The target was a pyrroline-5-carboxylate reductase family protein from Exiguobacterium, possibly a single domain of it, and the binder was a 64-residue minibinder.

Target: MNILMVGAGSMSESLVRGWLASGVSPEQITMTNRSDRTRLTALQAELGVQIVDEEDVNAYDIVVLAMQPDGVIPYVQSKTWSTPLLVSVAAHIEPSEIEEASGLPAVCAMPNTPVAYRSGMTGLWFGPETDDTVRETATALFERVGRTAVTYAKTMSAFM

Starting design: MSKEELMERILELNERWTRKVKKTVKKYNDKGDGDPDDFSKFFKEMKRLKEEVDREFEKMMRAQ

Computed backbone of the complex, before any changes:
């Protein structure tokens, strides 16, 4: 299972540290960041993860959108999507917006920084296009770094 | 502080926060009426809880 982390901020780093501590291999994690190459190379040097400049999003099983909220939809619209599970940890973005922009099922998550010590609590919002396999995959991913709490699907779909 | 003491404090923080998050999730799951403001209200409550935990965690890590 290969993960692309888009964005290299503090939440992205915390998640990556937690996943590595849970037994995910560094070779399974690739990070990218459009604006701070120095941070990417520092993270690679410390954590052993892969980094990429021009990512093929369809080469990954999971793409995690960890950029600032106003960058999420423009990033998704800039790509042609076919295969990955989309997970956003960016604030204020509904899963349905990502599904509309990508044509793929999407999950939104709100982790906290104790995920770095596998002691986080992640809120999960499933998009209306998700099935049981997608929901189980996303839940298992965040359960590696703590507990999860699934939000009410009717609340999310009220904006559809 | 030892690694063991740090992990114990982190687990205590997680337990308190977990109870608050689950209570908030249950509140909105039980409501179930499709109120369009519910997502915004729920999100604000979850964000406030996350910010509280992150501040407490950051203080704990600085004291190391």
């Amino acid at each position: 299972m290969n993960i692309l982390m888009v964005g290299a901020g503090s939440m992205s780093e915390s998640l990556v540290r937690g996943w590595l501590a849970s037994g995910v291999s560094p070779e399974q994690i690739t990070m990218t960041n459009r604006s701070d190459r120095t941070r990417l190379t520092a993270l690679q040097a410390e954590l052993g993860v892969q980094i990429v400049d021009e990512e093929d999003v369809n080469a990954y099983d999971i793409v995690v959108l960890a950029m600032q909220p106003d960058g999420v939809i423009p990033y998704v619209q800039s790509k042609t999507w076919s295969t990955p599970l989309l997970v956003s940890v960016a604030a204020h973005i509904e899963p349905s917006e990502i599904e509309e922009a990508s044509g793929l099922p999407a999950v939104c998550a709100m982790p906290n920084t104790p995920v770095a010590y596998r002691s986080g609590m992640t809120g999960l919002w499933f998009g209306p296009e998700t099935d049981d396999t997608v929901r189980e995959t996303a839940t298992a991913l965040f359960e590696r770094v703590g507990r999860t709490a699934v939000t009410y699907a009717k609340t999310m779909s009220a904006f559809m | 502080m030892s690694k063991e003491e740090l992990m114990e404090r982190i687990l205590e923080l997680n337990e308190r926060w977990t109870r608050k998050v689950k209570k908030t999730v249950k509140k909105y799951n039980d409501k179930g009426d499709g109120d369009p403001d519910d997502f915004s209200k729920f999100f604000k409550e979850m964000k406030r809880l996350k910010e509280e935990v992150d501040r407490e965690f950051e203080k704990m890590m600085r004291a190391q």

The binder laid two helices against the target. In the first, Trp17, Thr18 and Val21 gathered around target Met121. In the second, Phe39 and Phe42 rested on target Trp125, while Asp54 and Phe57 met target Thr113.

All structures and outcomes here were computed, not measured. Each trial altered the best design so far, called the baseline. Swapped residues always belong to the binder, and their contact partners to the target.

## Trial 1: Asn29, Phe39, Phe57

The swaps were Asn29 to Glu, Phe39 to Tyr and Phe57 to His. Asn29 had hydrogen-bonded to the Tyr152 backbone, Phe39 had touched Glu94, Trp125 and Met156, and Phe57 had covered Thr113, Pro114 and Tyr117. The result was a predicted loss. No reliable pose emerged, leaving the responsible swap unknown.

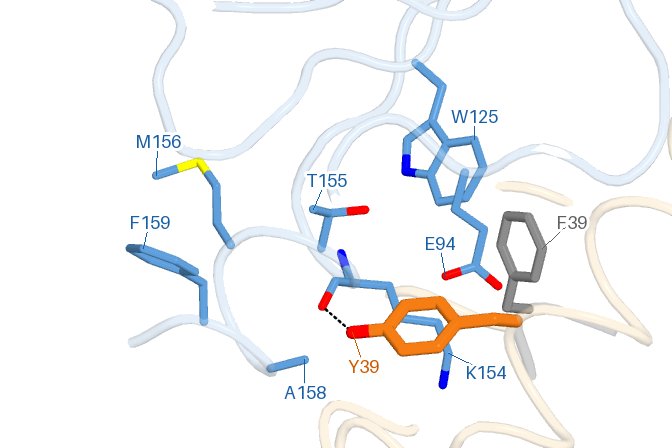
Phe39 to Tyr near Glu94, Trp125 and Met156, with the old side chain gray, the new one orange and target residues blue. The close-ups each come from a single predicted structure, whose polar contacts are dashed; only those that persist from model to model count as bonds in the text.

## Trial 2: Val25, Phe39, Asp54

This trial combined Val25 to Trp, Phe39 to Ile and Asp54 to Asn. Val25 had grazed the strand at Ala149 to Thr151, Phe39 had lain on Trp125, and Asp54 had hydrogen-bonded to Thr113. The variant came out behind in the prediction. Its placement was uncertain; added bulk, a lost ring or a lost charge could each have contributed.

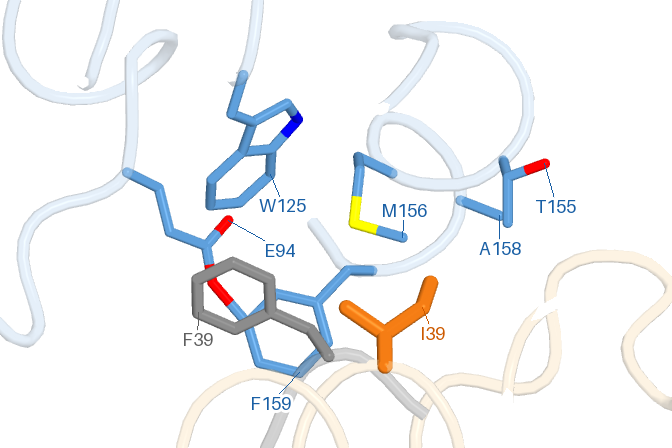
Phe39 to Ile near target Glu94 and Trp125.

## Trial 3: Asn14

Asn14, which hydrogen-bonded to the backbone of Ser119 and Gly120, was changed to Arg. The model judged binding more likely, and this became the baseline. Arg14 lay against Ser119 and Arg147, despite the latter's like charge. Binder Tyr28 and Lys31 gained backbone hydrogen bonds to Lys154, and Asn29 switched from Tyr152 to Val150, so the benefit may have come from resettling the helix.

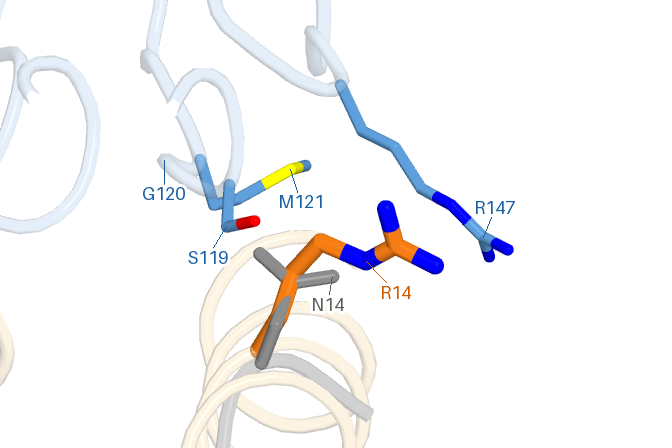
Asn14 to Arg beside target Ser119, Gly120 and Arg147.

## Trial 4: Gly34, Phe39, Val53

Gly34 to Ser, at a loop position without steady contacts, accompanied Phe39 to Tyr and Val53 to Ala. Phe39 had touched Glu94 and Trp125, and Val53 had touched Asn112 and Pro114. The prediction was essentially unchanged, and the baseline stayed. Tyr39 met Thr155 instead, while Ala53 only brushed Asn112, suggesting that valine's bulk was dispensable.

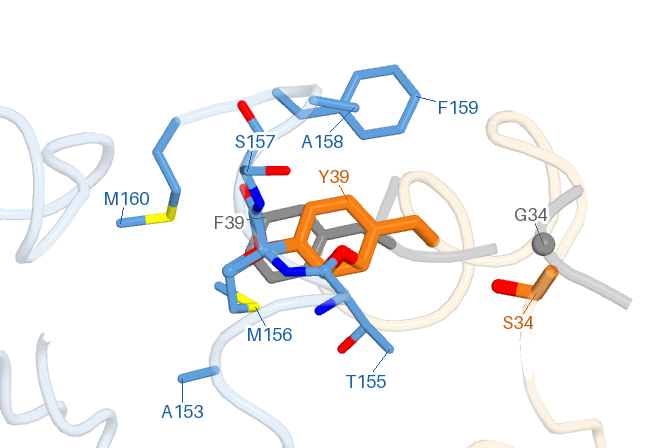
Phe39 to Tyr and Gly34 to Ser near target Thr155 and Met156, with the old binder overlaid on the new pose.

## Trial 5: Lys22, Phe43

The swaps were Lys22 to Tyr and Phe43 to Ile. Lys22 had leaned on Met121, and Phe43 on Ala91, His92, Met110 and Trp125. The pair gave a predicted gain and was carried forward. Tyr22 spanned Met121 and Ala149 and hydrogen-bonded to the Thr148 backbone, while Ile43 kept Met110 and Trp125. A ring plausibly suited that strand surface, though neither swap was tested alone.

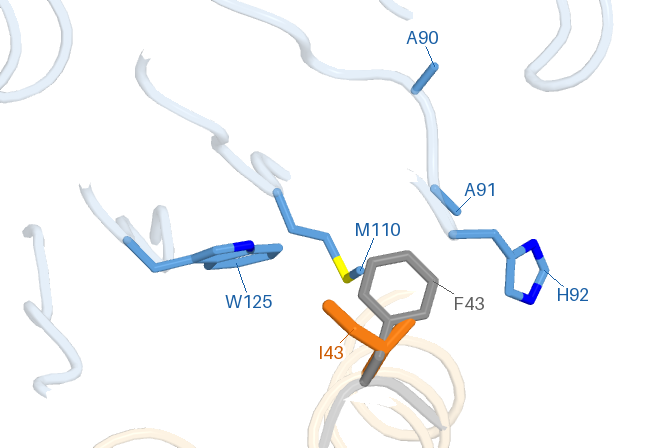
Phe43 to Ile near target His92, Met110 and Trp125.

## Trial 6: Val21, Asn29, Lys50

Val21 to Pro, Asn29 to Leu and Lys50 to Leu came together. Val21 had touched Met121, Asn29 had hydrogen-bonded along Val150 to Tyr152, and Lys50 had lain across Met110 and Asn112. A large predicted loss followed. The model could not place the binder confidently. Proline disrupts helices, making it one likely cause.

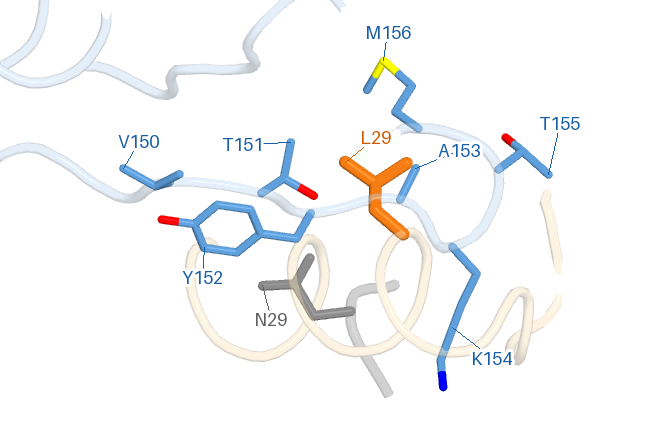
Asn29 to Leu near target Val150, Thr151 and Tyr152, overlaid on the earlier pose.

## Trial 7: Glu15, Tyr22, Asn29, Phe39

The swaps were Glu15 to Arg, Tyr22 to Lys, Asn29 to His and Phe39 to Gly. These residues had, respectively, formed a salt bridge with Arg147, covered Met121, bonded to Thr151 and rested on Trp125. By the model, binding became far less likely. No dependable pose remained, perhaps because two rings disappeared and an attraction turned into a repulsion.

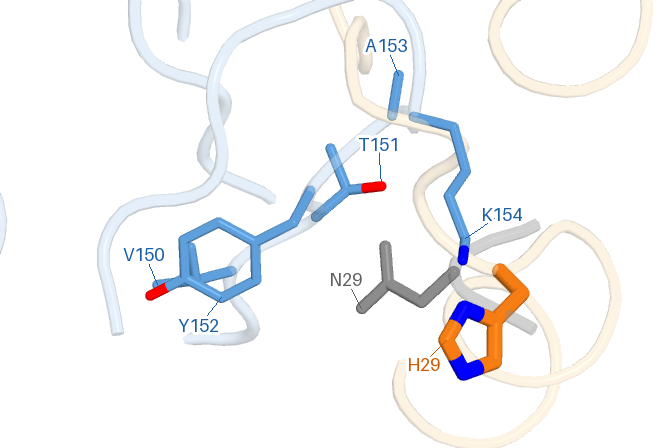
Asn29 to His near target Thr151 and Tyr152, overlaid on the earlier pose.

## Trial 8: Glu15

Glu15 to Tyr replaced the salt-bridge partner of target Arg147. The design was inferior by the score. Tyr15 found no lasting contact, which suggests that the negative charge had been useful.

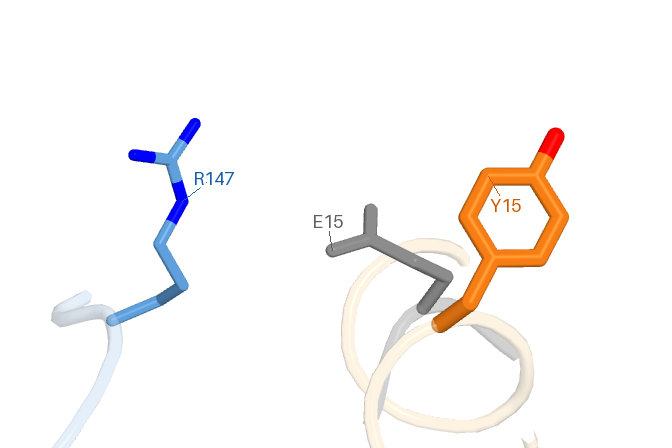
Glu15 to Tyr beside target Arg147.

## Trial 9: Phe57

Phe57 to His was now tried alone, at the contact with Thr113, Pro114 and Tyr117. It came out far behind in the prediction. The binder had no convincing placement. A smaller, more polar ring probably covered the proline and tyrosine poorly.

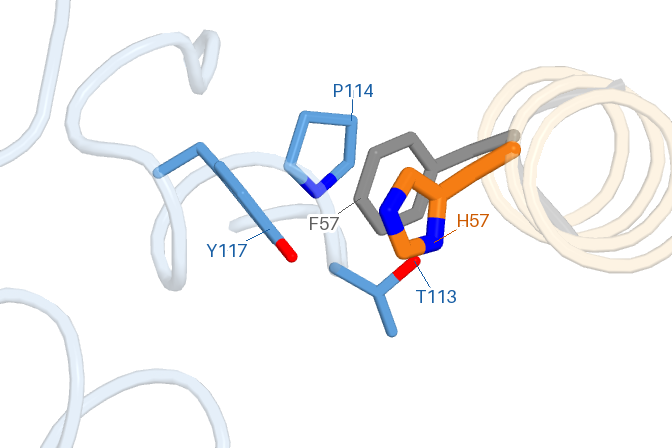
Phe57 to His near target Pro114 and Tyr117, overlaid on the earlier pose.

## Trial 10: Tyr22, Lys50, Phe57

Tyr22 to Trp joined Lys50 to Glu and Phe57 to Lys. The old residues had covered Met121 and Ala149, Met110 and Asn112, and Pro114 and Tyr117, respectively. The predicted loss was large. The pose was unresolved, and although trial 9 made removing Phe57 a suspect, the other swaps may have contributed.

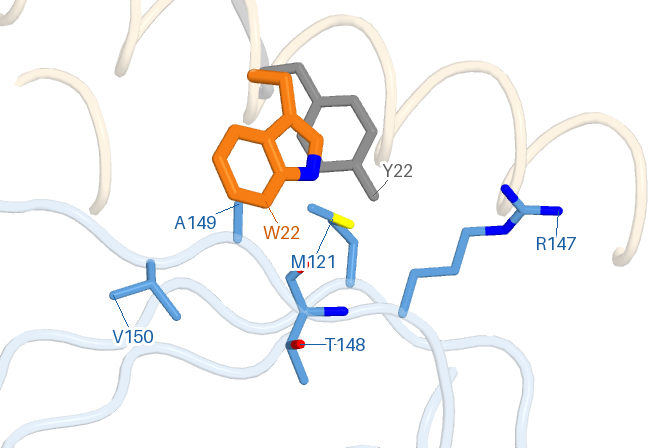
Tyr22 to Trp near target Met121 and Ala149, overlaid on the earlier pose.

## Trial 11: Thr18, Lys50

The swaps were Thr18 to Arg and Lys50 to Glu. Thr18 had touched Met121 and Arg147, and Lys50 had touched Met110 and Asn112. The variant scored as far inferior. Without a trustworthy pose, possible explanations included repulsion from Arg147 and the loss of lysine's long hydrocarbon stem over Met110.

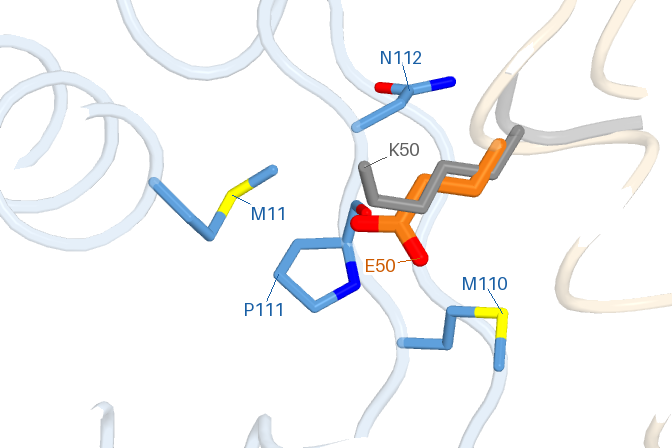
Lys50 to Glu near target Met110 and Asn112, overlaid on the earlier pose.

## Trial 12: Arg14, Tyr22

Arg14 to Tyr was paired with Tyr22 to Val. Arg14 had lain against Ser119 and Arg147, and Tyr22 against Met121 and Ala149. The model rated binding much less likely. It settled on no clear pose. Valine may have been too short for the strand, but its effect could not be separated from losing Arg14.

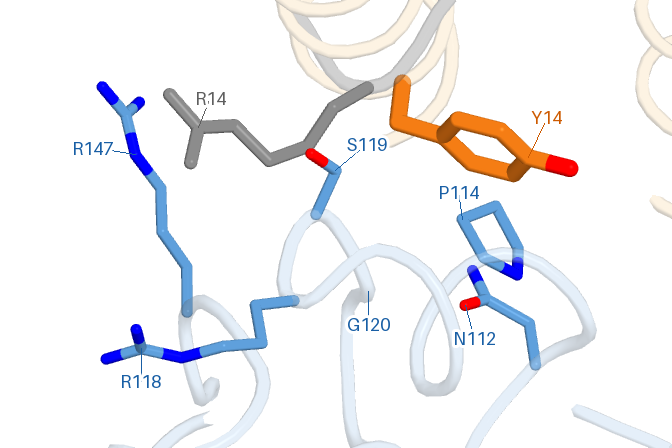
Arg14 to Tyr near target Ser119 and Arg147.

## Trial 13: Tyr22, Val53

Tyr22 to Leu replaced the residue bonded to Thr148, and Val53 to Asp replaced the one touching Asn112 and Pro114. The pair fell well behind in the prediction. The arrangement was uncertain. Leucine's side chain cannot hydrogen-bond, and partly burying aspartate's charge may also have been costly.

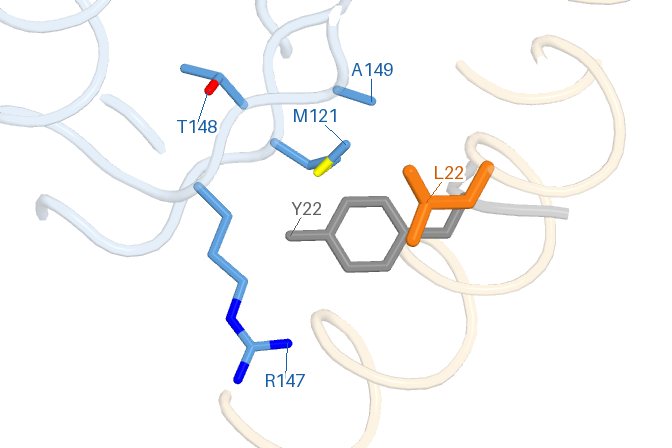
Tyr22 to Leu near target Met121, Thr148 and Ala149.

## Trial 14: Leu13, Val25, Val53, Asp54

The swaps were Leu13 to Val, Val25 to Glu, Val53 to Ala and Asp54 to Phe. Leu13 had grazed Pro114, Val25 had touched Thr151, Val53 had met Asn112 and Pro114, and Asp54 had bonded to Thr113. The outcome was a heavy predicted loss. No firm pose appeared. Ala53 had been tolerated in trial 4, so the others seemed likelier causes.

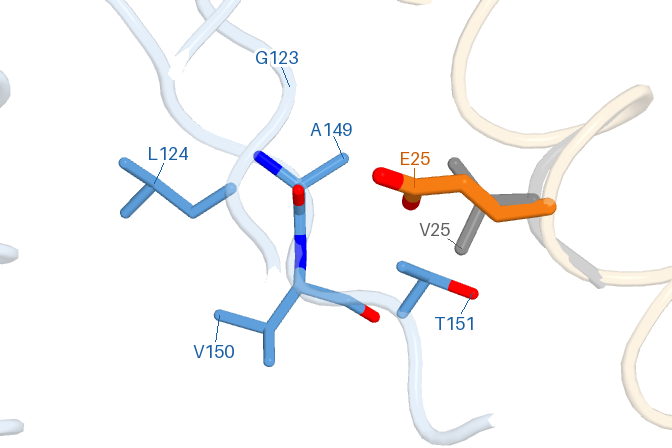
Val25 to Glu near target Ala149 and Thr151, overlaid on the earlier pose.

## Trial 15: Val25, Lys47

Val25 to Phe and Lys47 to Leu changed residues that had touched only Thr151 and Met110, respectively. This design came out ahead in the prediction and became the baseline. Phe25 spread across Gly123, Ala149, Val150 and Thr151, while Leu47 added Ala91 and His92. Together they probably buried more nonpolar surface, offsetting the loss of Asn29's bonds to the target backbone.

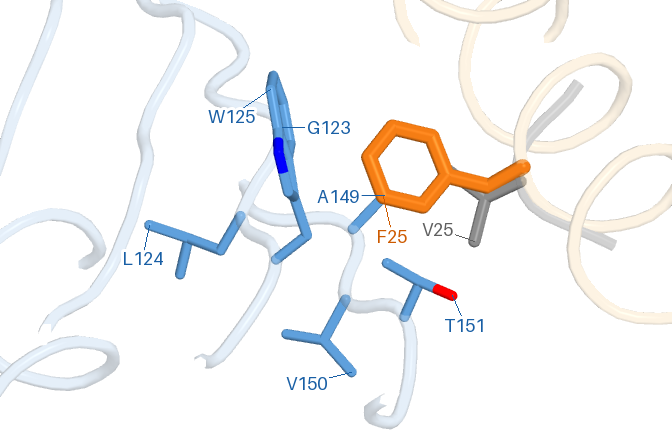
Val25 to Phe over target Gly123, Ala149 and Thr151.

## Trial 16: Leu13

Leu13, in only glancing contact with Pro114, was changed to Lys. Binding was far less likely, by the model. Lys13 made no steady contact, and binder Glu15 lost its salt bridge to Arg147. So slight a contact hardly explains the drop; leucine may have supported the binder's own fold.

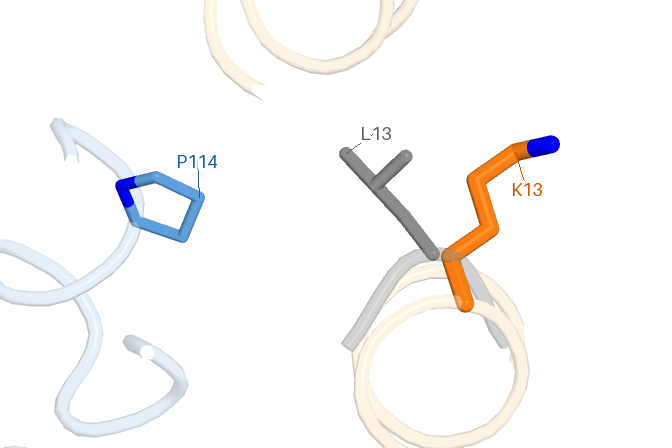
Leu13 to Lys near target Pro114.

## Trial 17: Trp17, Thr18, Lys31, Phe39

This trial combined Trp17 to Thr, Thr18 to Ser, Lys31 to Asn and Phe39 to Tyr. Trp17 and Thr18 had touched Met121, the latter also Arg147; Lys31 had made a backbone hydrogen bond to Lys154; and Phe39 had met Glu94 and Trp125. The variant was superior by the score and was kept. Thr17 and Ser18 still reached Met121, while Asn31 had no steady partner. Tyr39 added Phe159 and hydrogen-bonded to Trp125. That bond may have helped, but trials 1 and 4 showed that tyrosine did not guarantee a gain.

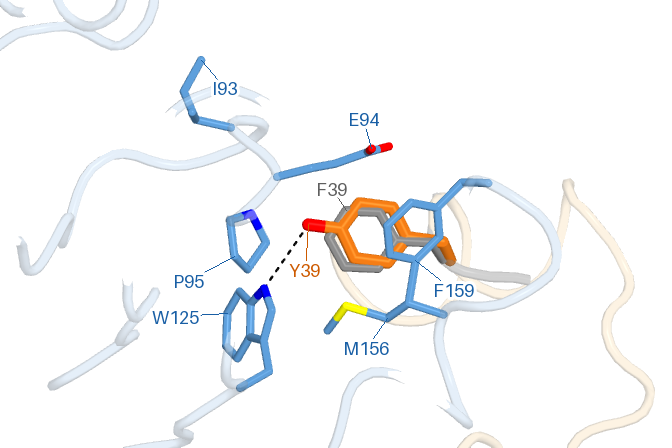
Phe39 to Tyr among target Glu94, Trp125 and Phe159.

## Trial 18: Asn29

Asn29, by now resting on Thr155, was changed to Leu. A predicted loss resulted. Leu29 merely skimmed Thr151, suggesting that asparagine's small amide better suited these threonines.

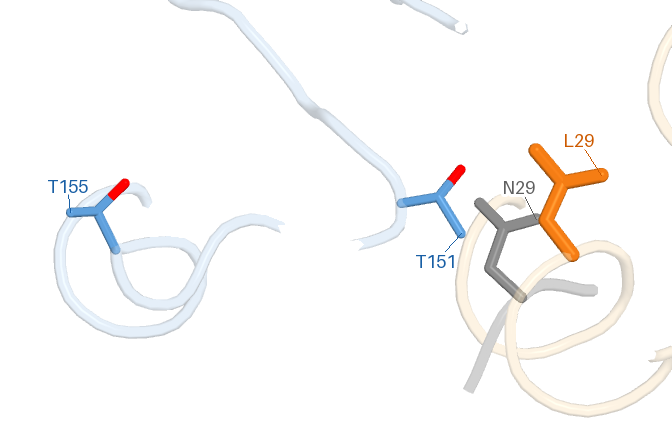
Asn29 to Leu near target Thr151 and Thr155.

## Trial 19: Met7, Ile10, Val53

The swaps were Met7 to Arg, Ile10 to Leu and Val53 to Ser. Met7 and Ile10 had touched Tyr117, and Val53 had touched Asn112 and Pro114. The set brought a predicted gain and was retained. Arg7 had no stable contact, Leu10 kept Tyr117, and Ser53 hydrogen-bonded to Asn112. A small, uncharged hydroxyl plausibly suited that amide, though its contribution was not isolated.

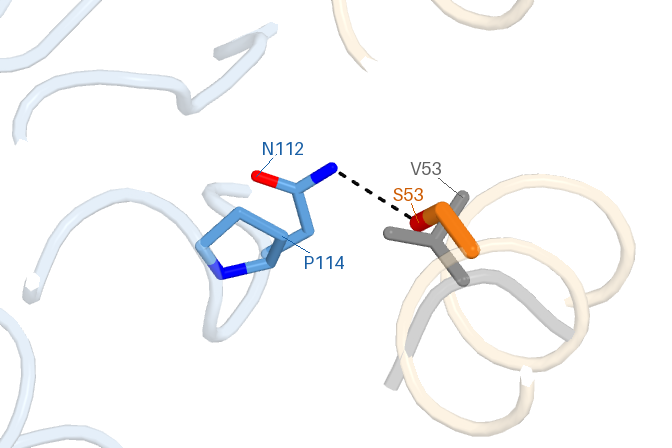
Val53 to Ser beside target Asn112 and Pro114.

## What the target wants

The best design, carrying the swaps from trials 3, 5, 15, 17 and 19, came out far ahead of the start in the prediction, with a confidently modelled interface.

Final design: MSKEELRERLLELRERTSRKVYKTFKKYNDNGDGDPDDYSKFIKEMLRLKEESDREFEKMMRAQ

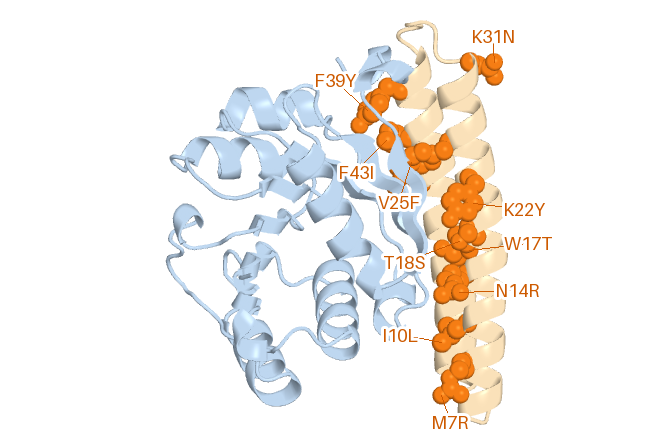
The final complex, with the target pale blue, the binder pale orange and side chains differing from the start as orange spheres.

The predictions favored broad hydrophobic cover. On the binder's first helix, Tyr22 and Phe25 covered the target strands around Met121 and Ala149. On the second, Tyr39 and Phe42 met Trp125, Ile43, Met46, Leu47 and Lys50 surrounded Met110, and Phe57 covered Pro114 and Tyr117.

They also favored well-matched polar side chains: Glu15 opposite Arg147, Asn29 at Thr155, Ser53 at Asn112 and Asp54 at Thr113. Arg14 was preferred to asparagine despite the nearby positive charge, and small residues sufficed at binder positions 17 and 18.

Single swaps argued against lysine at binder position 13, tyrosine at 15, leucine at 29 and histidine at 57. Proline within the first helix, acids at 25, 50 or 53, and replacements for Tyr22 or Asp54 also fared poorly in the predictions, but only in combinations, so those cautions are less certain.